User: What surface of the target does this nanobody cover? The target is outer membrane protein assembly factor BamB from Prosthecobacter, possibly a single domain of it.

Target sequence: MNLKLTDFLFTAFNGIVAAVHRGTGEILWKWQAPWGNGFVSLLPDGDRLIVSVSGYLYALDAWSGAQIWMNEMKGCGIGVASLASMSASTSHPHLAVAAAAAQESAAPGTFPGMMPGGMG

Starting nanobody: QVQLVETGGGLVQPGGSLRLSCAASGFTFSKHIMGWARQVPGKGLEWVSYIFPGGATLYQDSVKGRFTISRDNAKSTVYLQMNSLKPEDTAVYYCATNIRYPGSTTAHWSWGQGTQVTVSS

This is the structural model for those sequences.
């Protein structure tokens, strides 16, 4: 038994990120975002896991789930994020289009966009 | 600085028991994966068990059911209870953690000095 990061699967939802052992399905760790509780985008980046939720951006240690840093991304909105490094990317174009369409149909005077950084 | 200090090794007869302890300092113990590895004479280093910050555990097949890893976050200590010991368990046992130093872009395994376990008639 020689545990490697390639033995981990990552899943995320509702502001929660979990690492699951690929071979057994056991949850190895969980992390709860201090800010944000919606759809979560993930990007593995070496021994880190980059996490976006409700416009907040986090980096986690992939081995333990410990938070390395956070950025409020002030002024960037709360839409579903695309994430990329020079070696990998993740995006959700169907979700991004649906979110943009919902924002436009709701725009006239009902609730102007609230930016995630302002909710700190 | 990270320090891991193993104790509890010794000589024991087959079928006996030992409990290893690893005192940790220099990092936030409760937020880190801890593990035990062993160096068997004439063989390389092999992982024995892991324990995650939330308490999830993994075991090498050859020790499953005989060894139990546990942690006490209040004492910053990880344990390995070894029951039904066999001559094949004779090794130097090392405590380890995967740690990210401030400012580092990567994490690394850090190791203790090891404690000898000898299982012999």
């Amino acid at each position: 038994m020689n545990l490697k990061l390639t033995d981990f699967l990552f899943t995320a939802f509702n502001g929660i990120v979990a690492a699951v052992h690929r071979g057994t399905g056991e949850i190895l760790w969980k992390w709860q975002a201090p800010w944000g509780n919606g759809f979560v985008s993930l990007l593995p980046d070496g021994d880190r896991l980059i996490v976006s939720v409700s416009g907040y951006l986090y980096a986690l240690d992939a081995w333990s789930g410990a938070q390395i840093w956070m950025n409020e991304m002030k002024g960037c909105g709360i839409g579903v994020a695309s994430l990329a490094s020079m070696s990998a990317s993740t995006s959700h174009p169907h979700l991004a289009v649906a979110a943009a369409a919902a924002q436009e149909s709701a725009a006239p005077g009902t609730f102007p966009g609230m930016m995630p950084g302002g909710m700190g | 600085q990270v320090q891991l200090v193993e104790t509890g090794g010794g000589l024991v007869q087959p079928g006996g028991s030992l409990r290893l302890s690893c005192a940790a300092s220099g990092f936030t113990f409760s937020k880190h994966i801890m593990g035990w590895a062993r160096q068997v004479p004439g063989k390389g280093l092999e992982w024995v068990s892991y324990i995650f910050p939330g308490g999830a555990t993994l075991y090498q097949d050859s020790v499953k059911g005989r060894f139990t890893i546990s942690r006490d976050n209040a004492k910053s200590t990880v344990y390995l209870q070894m029951n039904s010991l066999k001559p094949e368990d004779t090794a130097v046992y090392y405590c380890a953690t995967n740690i990210r130093y401030p400012g580092s872009t990567t994490a690394h395994w850090s190791w203790g000095q090891g404690t000898q376990v000898t299982v012999s008639s």

Expert: It covers a patch of strands and loops, running from the target's N-terminus across hydrophobic Leu3, Leu28 and Trp63 to acidic Asp47 and Asp61. All structures and binding effects here are computed estimates, untested by experiment. Numbering is sequential along each chain, without an antibody scheme. Each variant makes substitutions in the incumbent, the best nanobody so far, and is compared with it.

User: Is Pro53→Arg in CDR2 a predicted upgrade or downgrade for binding?

Expert: A downgrade. Proline rests against the target's Ser64. Arginine instead reaches target Trp29 and hydrogen-bonds to the Gly65 backbone, but these contacts apparently do not repay the cost of accommodating a long, charged side chain.

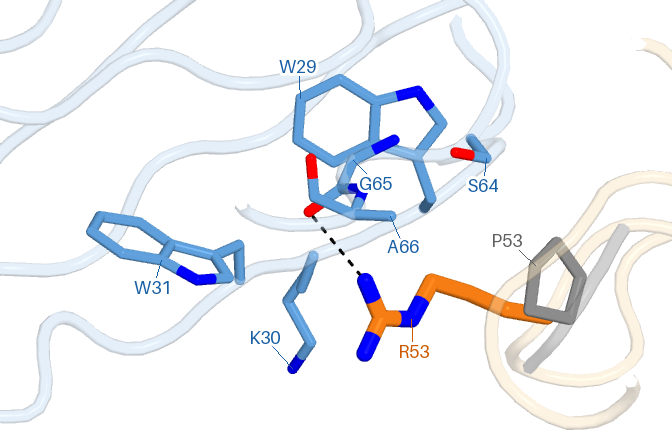
Pro53→Arg near target Trp29, Ser64 and Gly65, with the old side chain gray, the new one orange and target residues blue. Dashes in these pictures mark polar contacts in a single prediction; the text follows the consensus of the predictions, so the two can differ.

User: If the incumbent acquires Pro53→Tyr, which way is binding expected to move?

Expert: Downward, most likely. Tyrosine only grazes the target's Ser64, where proline sits snugly, and its ring finds no other partner.

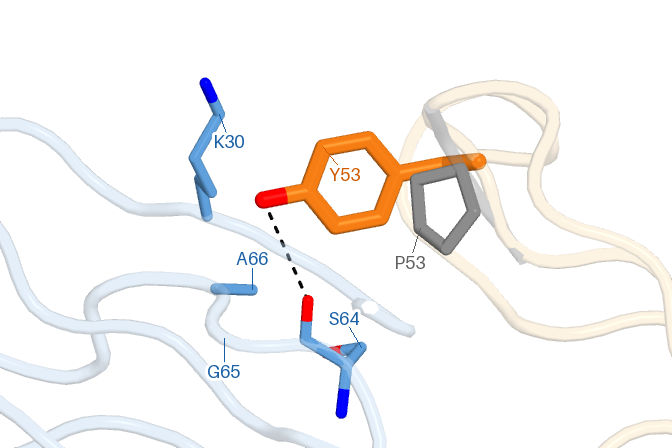
Pro53→Tyr near target Ser64 and Gly65.

User: Does Gly54→Ser in CDR2 sacrifice predicted binding strength?

Expert: No, predicted strength improves, and this variant becomes the incumbent. Glycine has no stable contact. Serine hydrogen-bonds to the backbone of target Ile27 and Leu28, adds a backbone-to-backbone bond with Leu28 and packs against it. A small hydroxyl suits exposed backbone, and these bonds seem to outweigh some packing lost by the binder's Phe52 and Leu58. The binder's Pro53 now meets target Trp29.

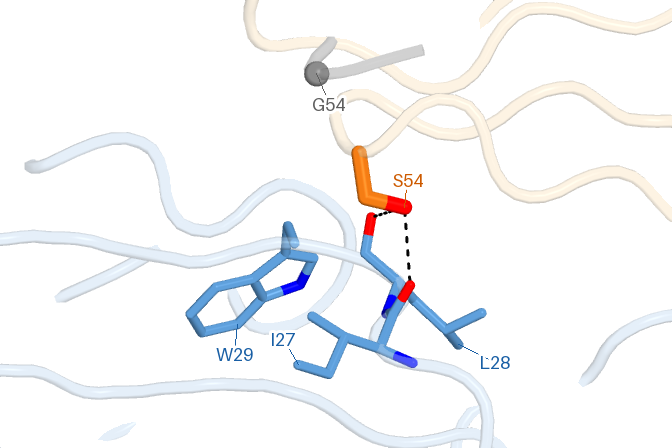
Gly54→Ser beside target Ile27, Leu28 and Trp29.

User: Would you label Asn98→Leu in CDR3 a predicted gain, loss or neutral?

Expert: A loss. Both side chains lie against the target's Trp63. The binder's Phe52 and Leu58 recover some packing, but its Ser54 loses two hydrogen bonds, which suggests that leucine shifts the fit at CDR2's expense.

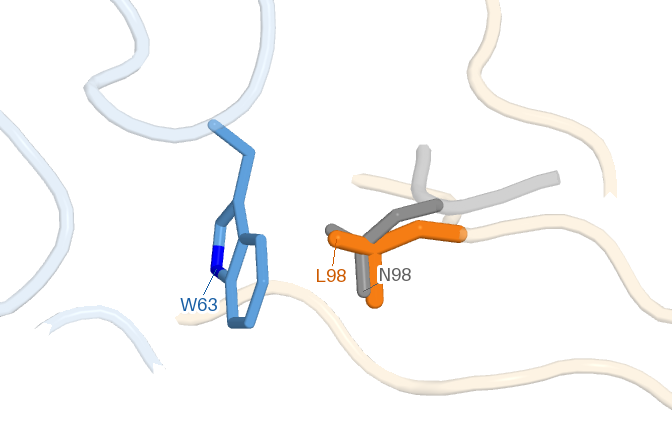
Asn98→Leu beside target Trp63.

User: Is His32→Gln in CDR1 with Pro53→Ser a predicted upgrade or downgrade?

Expert: An upgrade, and both are carried forward. Position 32 brushes the target's Ser64 either way. Serine only skims target Leu28 and Trp29, where proline packs against Trp29, and the binder's Ile33 leaves target Trp63. The contacts don't explain the gain, and this pair alone cannot show which substitution earns it.

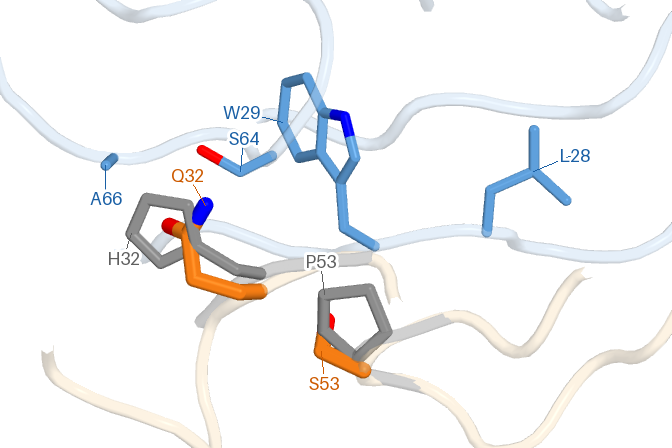
His32→Gln and Pro53→Ser near target Leu28, Trp29 and Ser64.

User: Where would Tyr50→Gln with Tyr59→Phe, both in CDR2, move modelled binding?

Expert: Sharply downward. Tyr50 lies against the target's Met1 and Leu3 and hydrogen-bonds to the Leu3 backbone. Glutamine keeps only the Leu3 packing, while the binder's Phe52 loses its own contact with Leu3. Position 59 gives up just a faint touch on target Met1, so Tyr50 is the likelier cause, though it is not isolated.

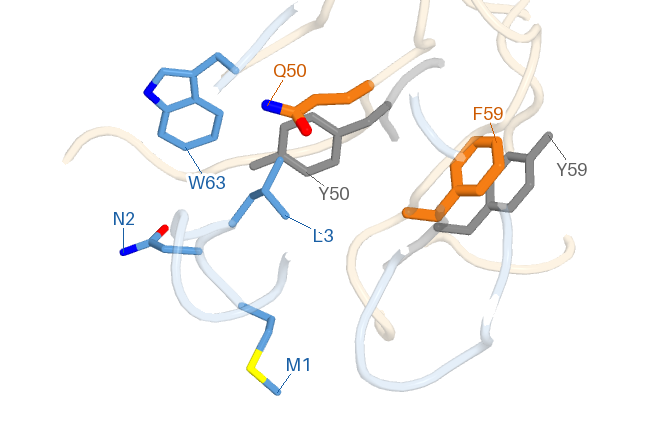
Tyr50→Gln and Tyr59→Phe, with target Met1, Asn2 and Leu3.

User: Does Tyr50→Met with Thr57→Met in CDR2 sacrifice predicted strength?

Expert: Yes, a great deal. Met50 still meets the target's Leu3 but loses Met1 and the hydrogen bond, and the binder's framework Trp47 leaves target Asn2. Position 57 grazes target Glu26 before and after. Hydrophobicity alone probably cannot replace tyrosine's ring and hydroxyl, although Met57 may share the blame.

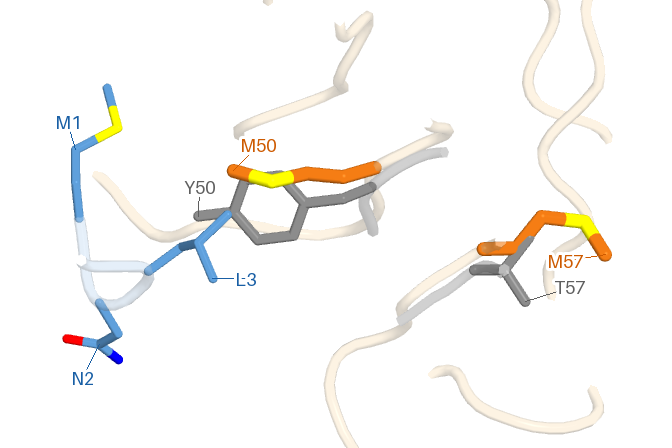
Tyr50→Met and Thr57→Met, with target Met1, Asn2 and Leu3.

User: Is Ala107→Thr in CDR3 a predicted gain, loss or neutral?

Expert: A large loss. Alanine's backbone hydrogen-bonds to the target's Asp47, whereas the variant has no reliable modelled placement. Threonine has the same backbone, so its branched side chain may crowd this close approach.

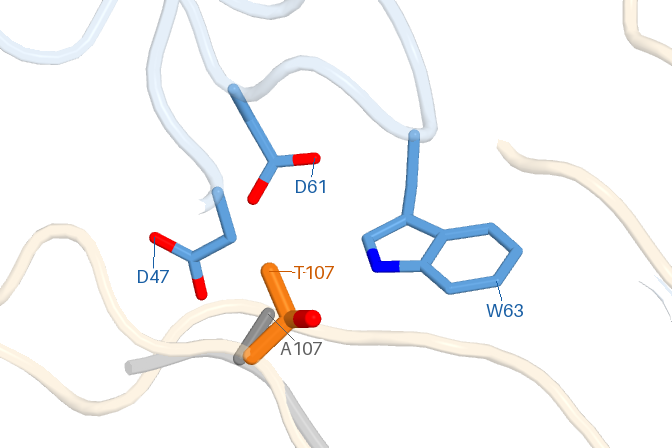
Ala107→Thr laid onto the earlier design's pose, near target Asp47, Asp61 and Trp63.

User: Is Phe52→Val with Thr57→Ile in CDR2 an expected upgrade or downgrade?

Expert: A severe downgrade. In the incumbent, Phe52 spans the target's hydrophobic Leu3, Phe8 and Leu28, while Thr57 hardly meets Glu26. The variant's position on the target is uncertain. Valine is plausibly too short to bridge that cluster, but the two effects cannot be separated.

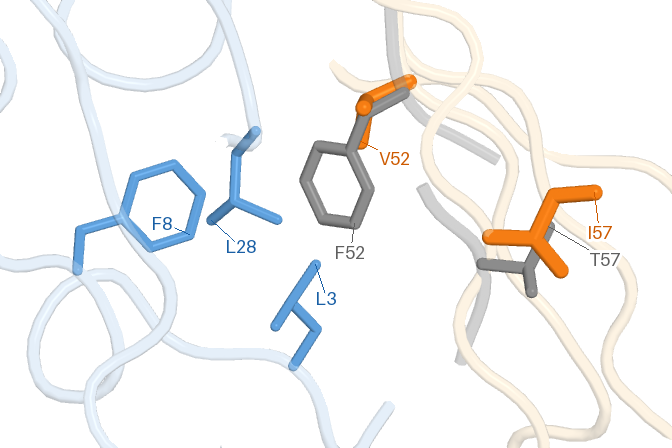
Phe52→Val and Thr57→Ile, with target Leu3, Phe8 and Leu28.

User: If the incumbent takes Thr57→Ser alone, where does predicted binding go?

Expert: Probably nowhere; it stays about level, and Thr57 remains. The faint contact with target Glu26 disappears, while the binder's Ala56 picks up target Leu28. Threonine's methyl group seems to contribute little.

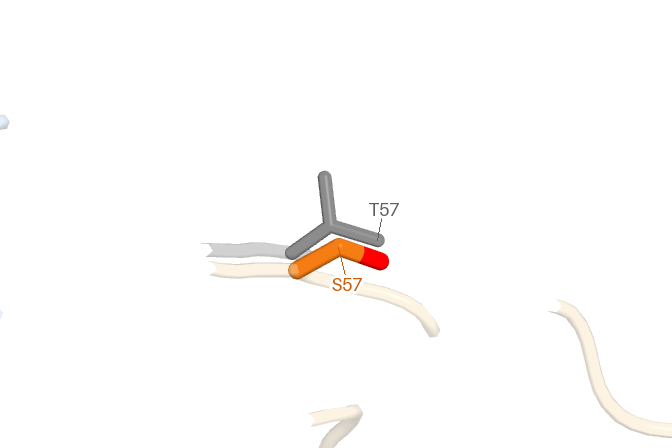
Thr57→Ser, with no target residue close enough to draw.

User: Does Ile33→Ala in CDR1 with Phe52→Gln cost predicted strength?

Expert: Yes, heavily, and no convincing complex emerges. Ile33 only brushes the target's Leu3, whereas Phe52 covers Leu3, Phe8 and Leu28. A polar amide should suit that oily patch poorly, though shrinking Ile33 could also matter.

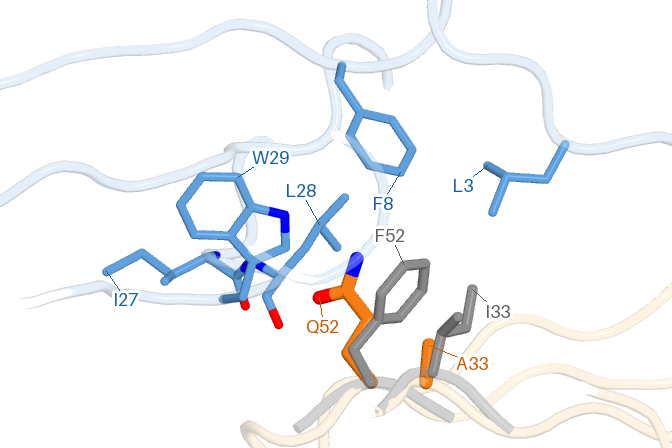
Ile33→Ala and Phe52→Gln laid onto the earlier design's pose, with target Leu3, Phe8 and Leu28.

User: How would you label the predicted effect of Ser53→Met?

Expert: A loss. Methionine packs against the target's Trp29 and Ser64, where serine makes only light contacts, and the binder's Ile33 regains target Trp63. However, the binder's Ser54 loses its backbone-to-backbone bond with target Leu28. The extra bulk may displace a more valuable interaction.

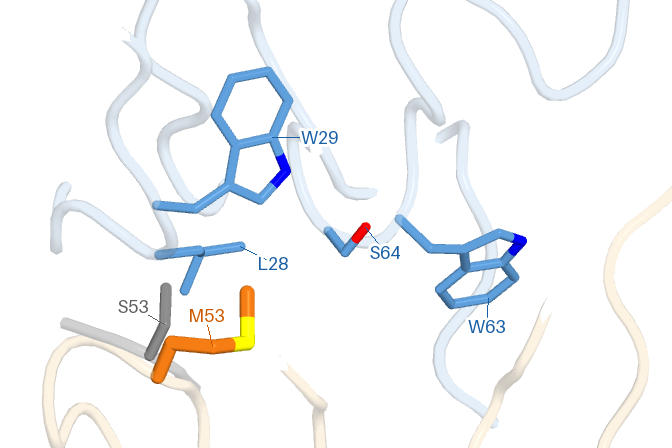
Ser53→Met near target Leu28, Trp29 and Ser64.

User: Is Lys31→Ile in CDR1 a predicted upgrade or downgrade?

Expert: An upgrade, making this variant the incumbent. Lysine scarcely reaches the target's Ser64, while isoleucine settles against Ala66. A compact hydrophobic side chain probably suits alanine's methyl group better than a flexible, charged one does.

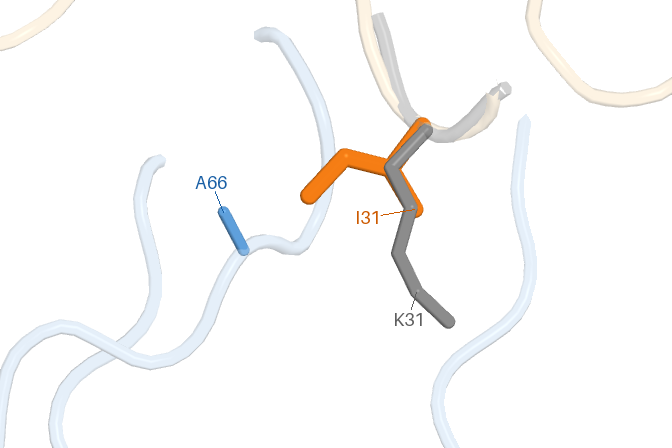
Lys31→Ile beside target Ala66.

User: Which way would Phe52→Ile with Ser54→Asp move expected binding?

Expert: Far downward, with no dependable pose. The pair removes the ring over target Leu3, Phe8 and Leu28, along with the hydroxyl beside the Ile27 and Leu28 backbone. Aspartate's side chain normally cannot donate hydrogen bonds, and isoleucine has less reach than phenylalanine, so either could be responsible.

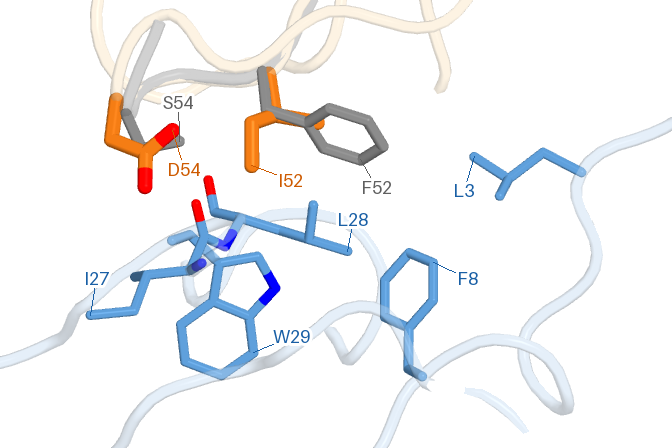
Phe52→Ile and Ser54→Asp laid onto the earlier design's pose, with target Leu3, Phe8, Ile27 and Leu28.

User: Does Ala56→Leu in CDR2 with Arg100→Thr in CDR3 sacrifice modelled strength?

Expert: Yes, greatly, and the variant cannot be placed with confidence. Ala56 rests on the target's Glu26. Arg100, despite the like charge of target Arg48 nearby, forms salt bridges with Asp47 and Asp61, hydrogen-bonds to the Asp47 backbone and lies against Ile68. Threonine lacks both the charge and the length, a likely cause, though Leu56 may also crowd the interface.

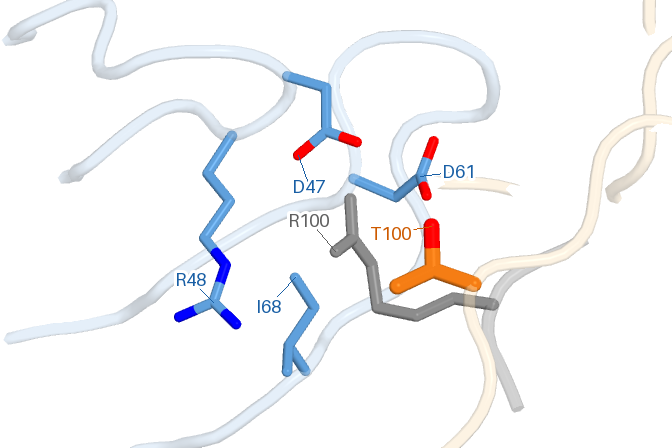
Arg100→Thr laid onto the earlier design's pose, near target Asp47, Arg48, Asp61 and Ile68.

User: Is Phe52→Leu with Ala107→Asp a predicted gain, loss or neutral?

Expert: A large loss, without a trustworthy pose. Leucine offers less surface to the target's Leu3, Phe8 and Leu28. Aspartate adds bulk and negative charge where the binder's backbone bonds to target Asp47, itself negative. Either or both may do the damage.

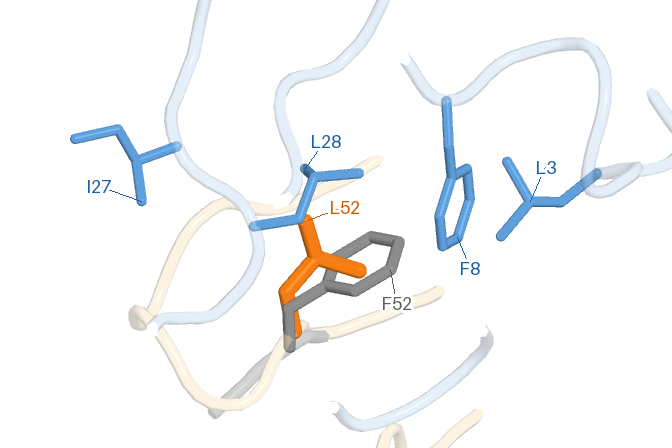
Phe52→Leu laid onto the earlier design's pose, near target Leu3, Phe8 and Leu28.

User: Is Ser53→Leu an expected upgrade or downgrade?

Expert: A steep downgrade. Serine's light touch on target Leu28 and Trp29 gives way to no lasting contact. The binder's Ile31 also leaves target Ala66, and its Ser54 loses the backbone-to-backbone bond with Leu28. As with methionine, bulk here seems to disturb the neighbors.

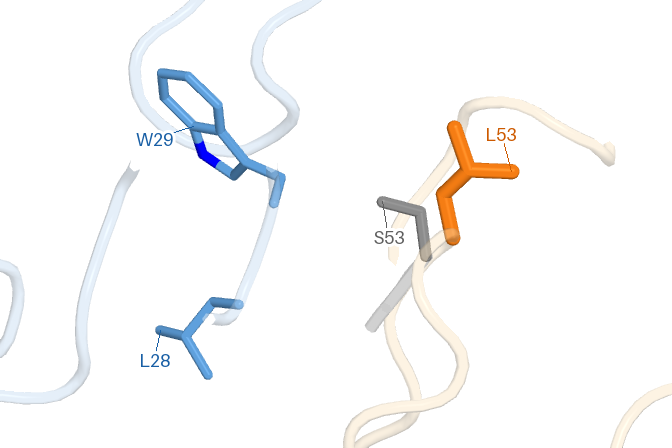
Ser53→Leu near target Leu28 and Trp29.

User: If the incumbent reverts with Gln32→His, which way does predicted binding move?

Expert: Probably nowhere, so Gln32 stays. Histidine packs against the target's Ser64, which glutamine merely brushes, without evident benefit. This suggests that Pro53→Ser supplies the earlier paired gain, although the comparison now includes Ile31.

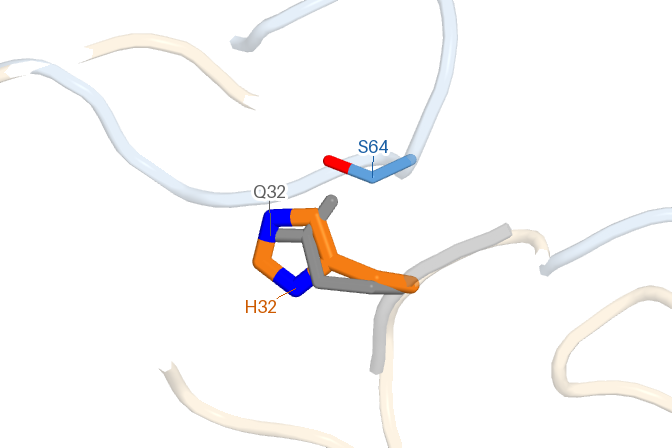
Gln32→His beside target Ser64.

User: Which design comes out best, and what does this target want from a binder?

Expert: The best carries Lys31→Ile, His32→Gln, Pro53→Ser and Gly54→Ser. It is predicted to bind far better than the starting nanobody, with a confidently modelled interface.

Its sequence: QVQLVETGGGLVQPGGSLRLSCAASGFTFSIQIMGWARQVPGKGLEWVSYIFSSGATLYQDSVKGRFTISRDNAKSTVYLQMNSLKPEDTAVYYCATNIRYPGSTTAHWSWGQGTQVTVSS

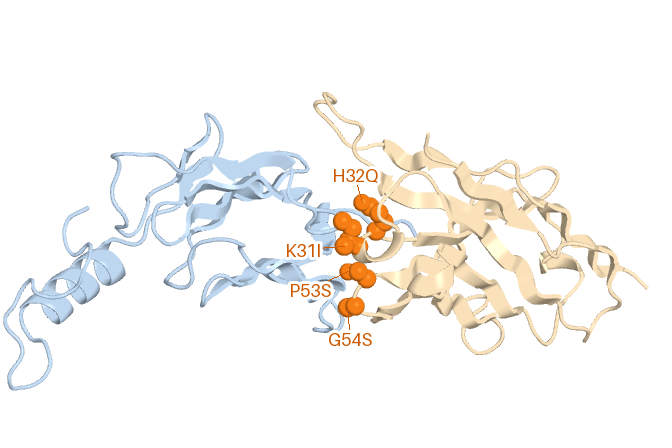
The whole final complex, with the target pale blue, the binder pale orange and side chains that differ from the start as orange spheres.

The predictions favor aromatic binder residues on the target's hydrophobic patch, with Tyr50 at Met1 and Leu3, and Phe52 across Leu3, Phe8 and Leu28. They also favor the binder's long, positive Arg100 at target Asp47 and Asp61. Evidence for all three comes from contacts and paired substitutions. Single substitutions support a small hydrogen-bond donor at binder position 54 for the target's Ile27 and Leu28 backbone, a hydrophobic residue at 31 for target Ala66, and little alanine at 107 beside target Asp47. The binder's Asn98 and Trp109 cover target Trp63.

Binder position 53 does best with small serine, while 32 and 57 tolerate the modest single changes tried. The predictions argue against bulk at 53 or 107, leucine at 98, and extra packing that costs Ser54 its hydrogen bonds.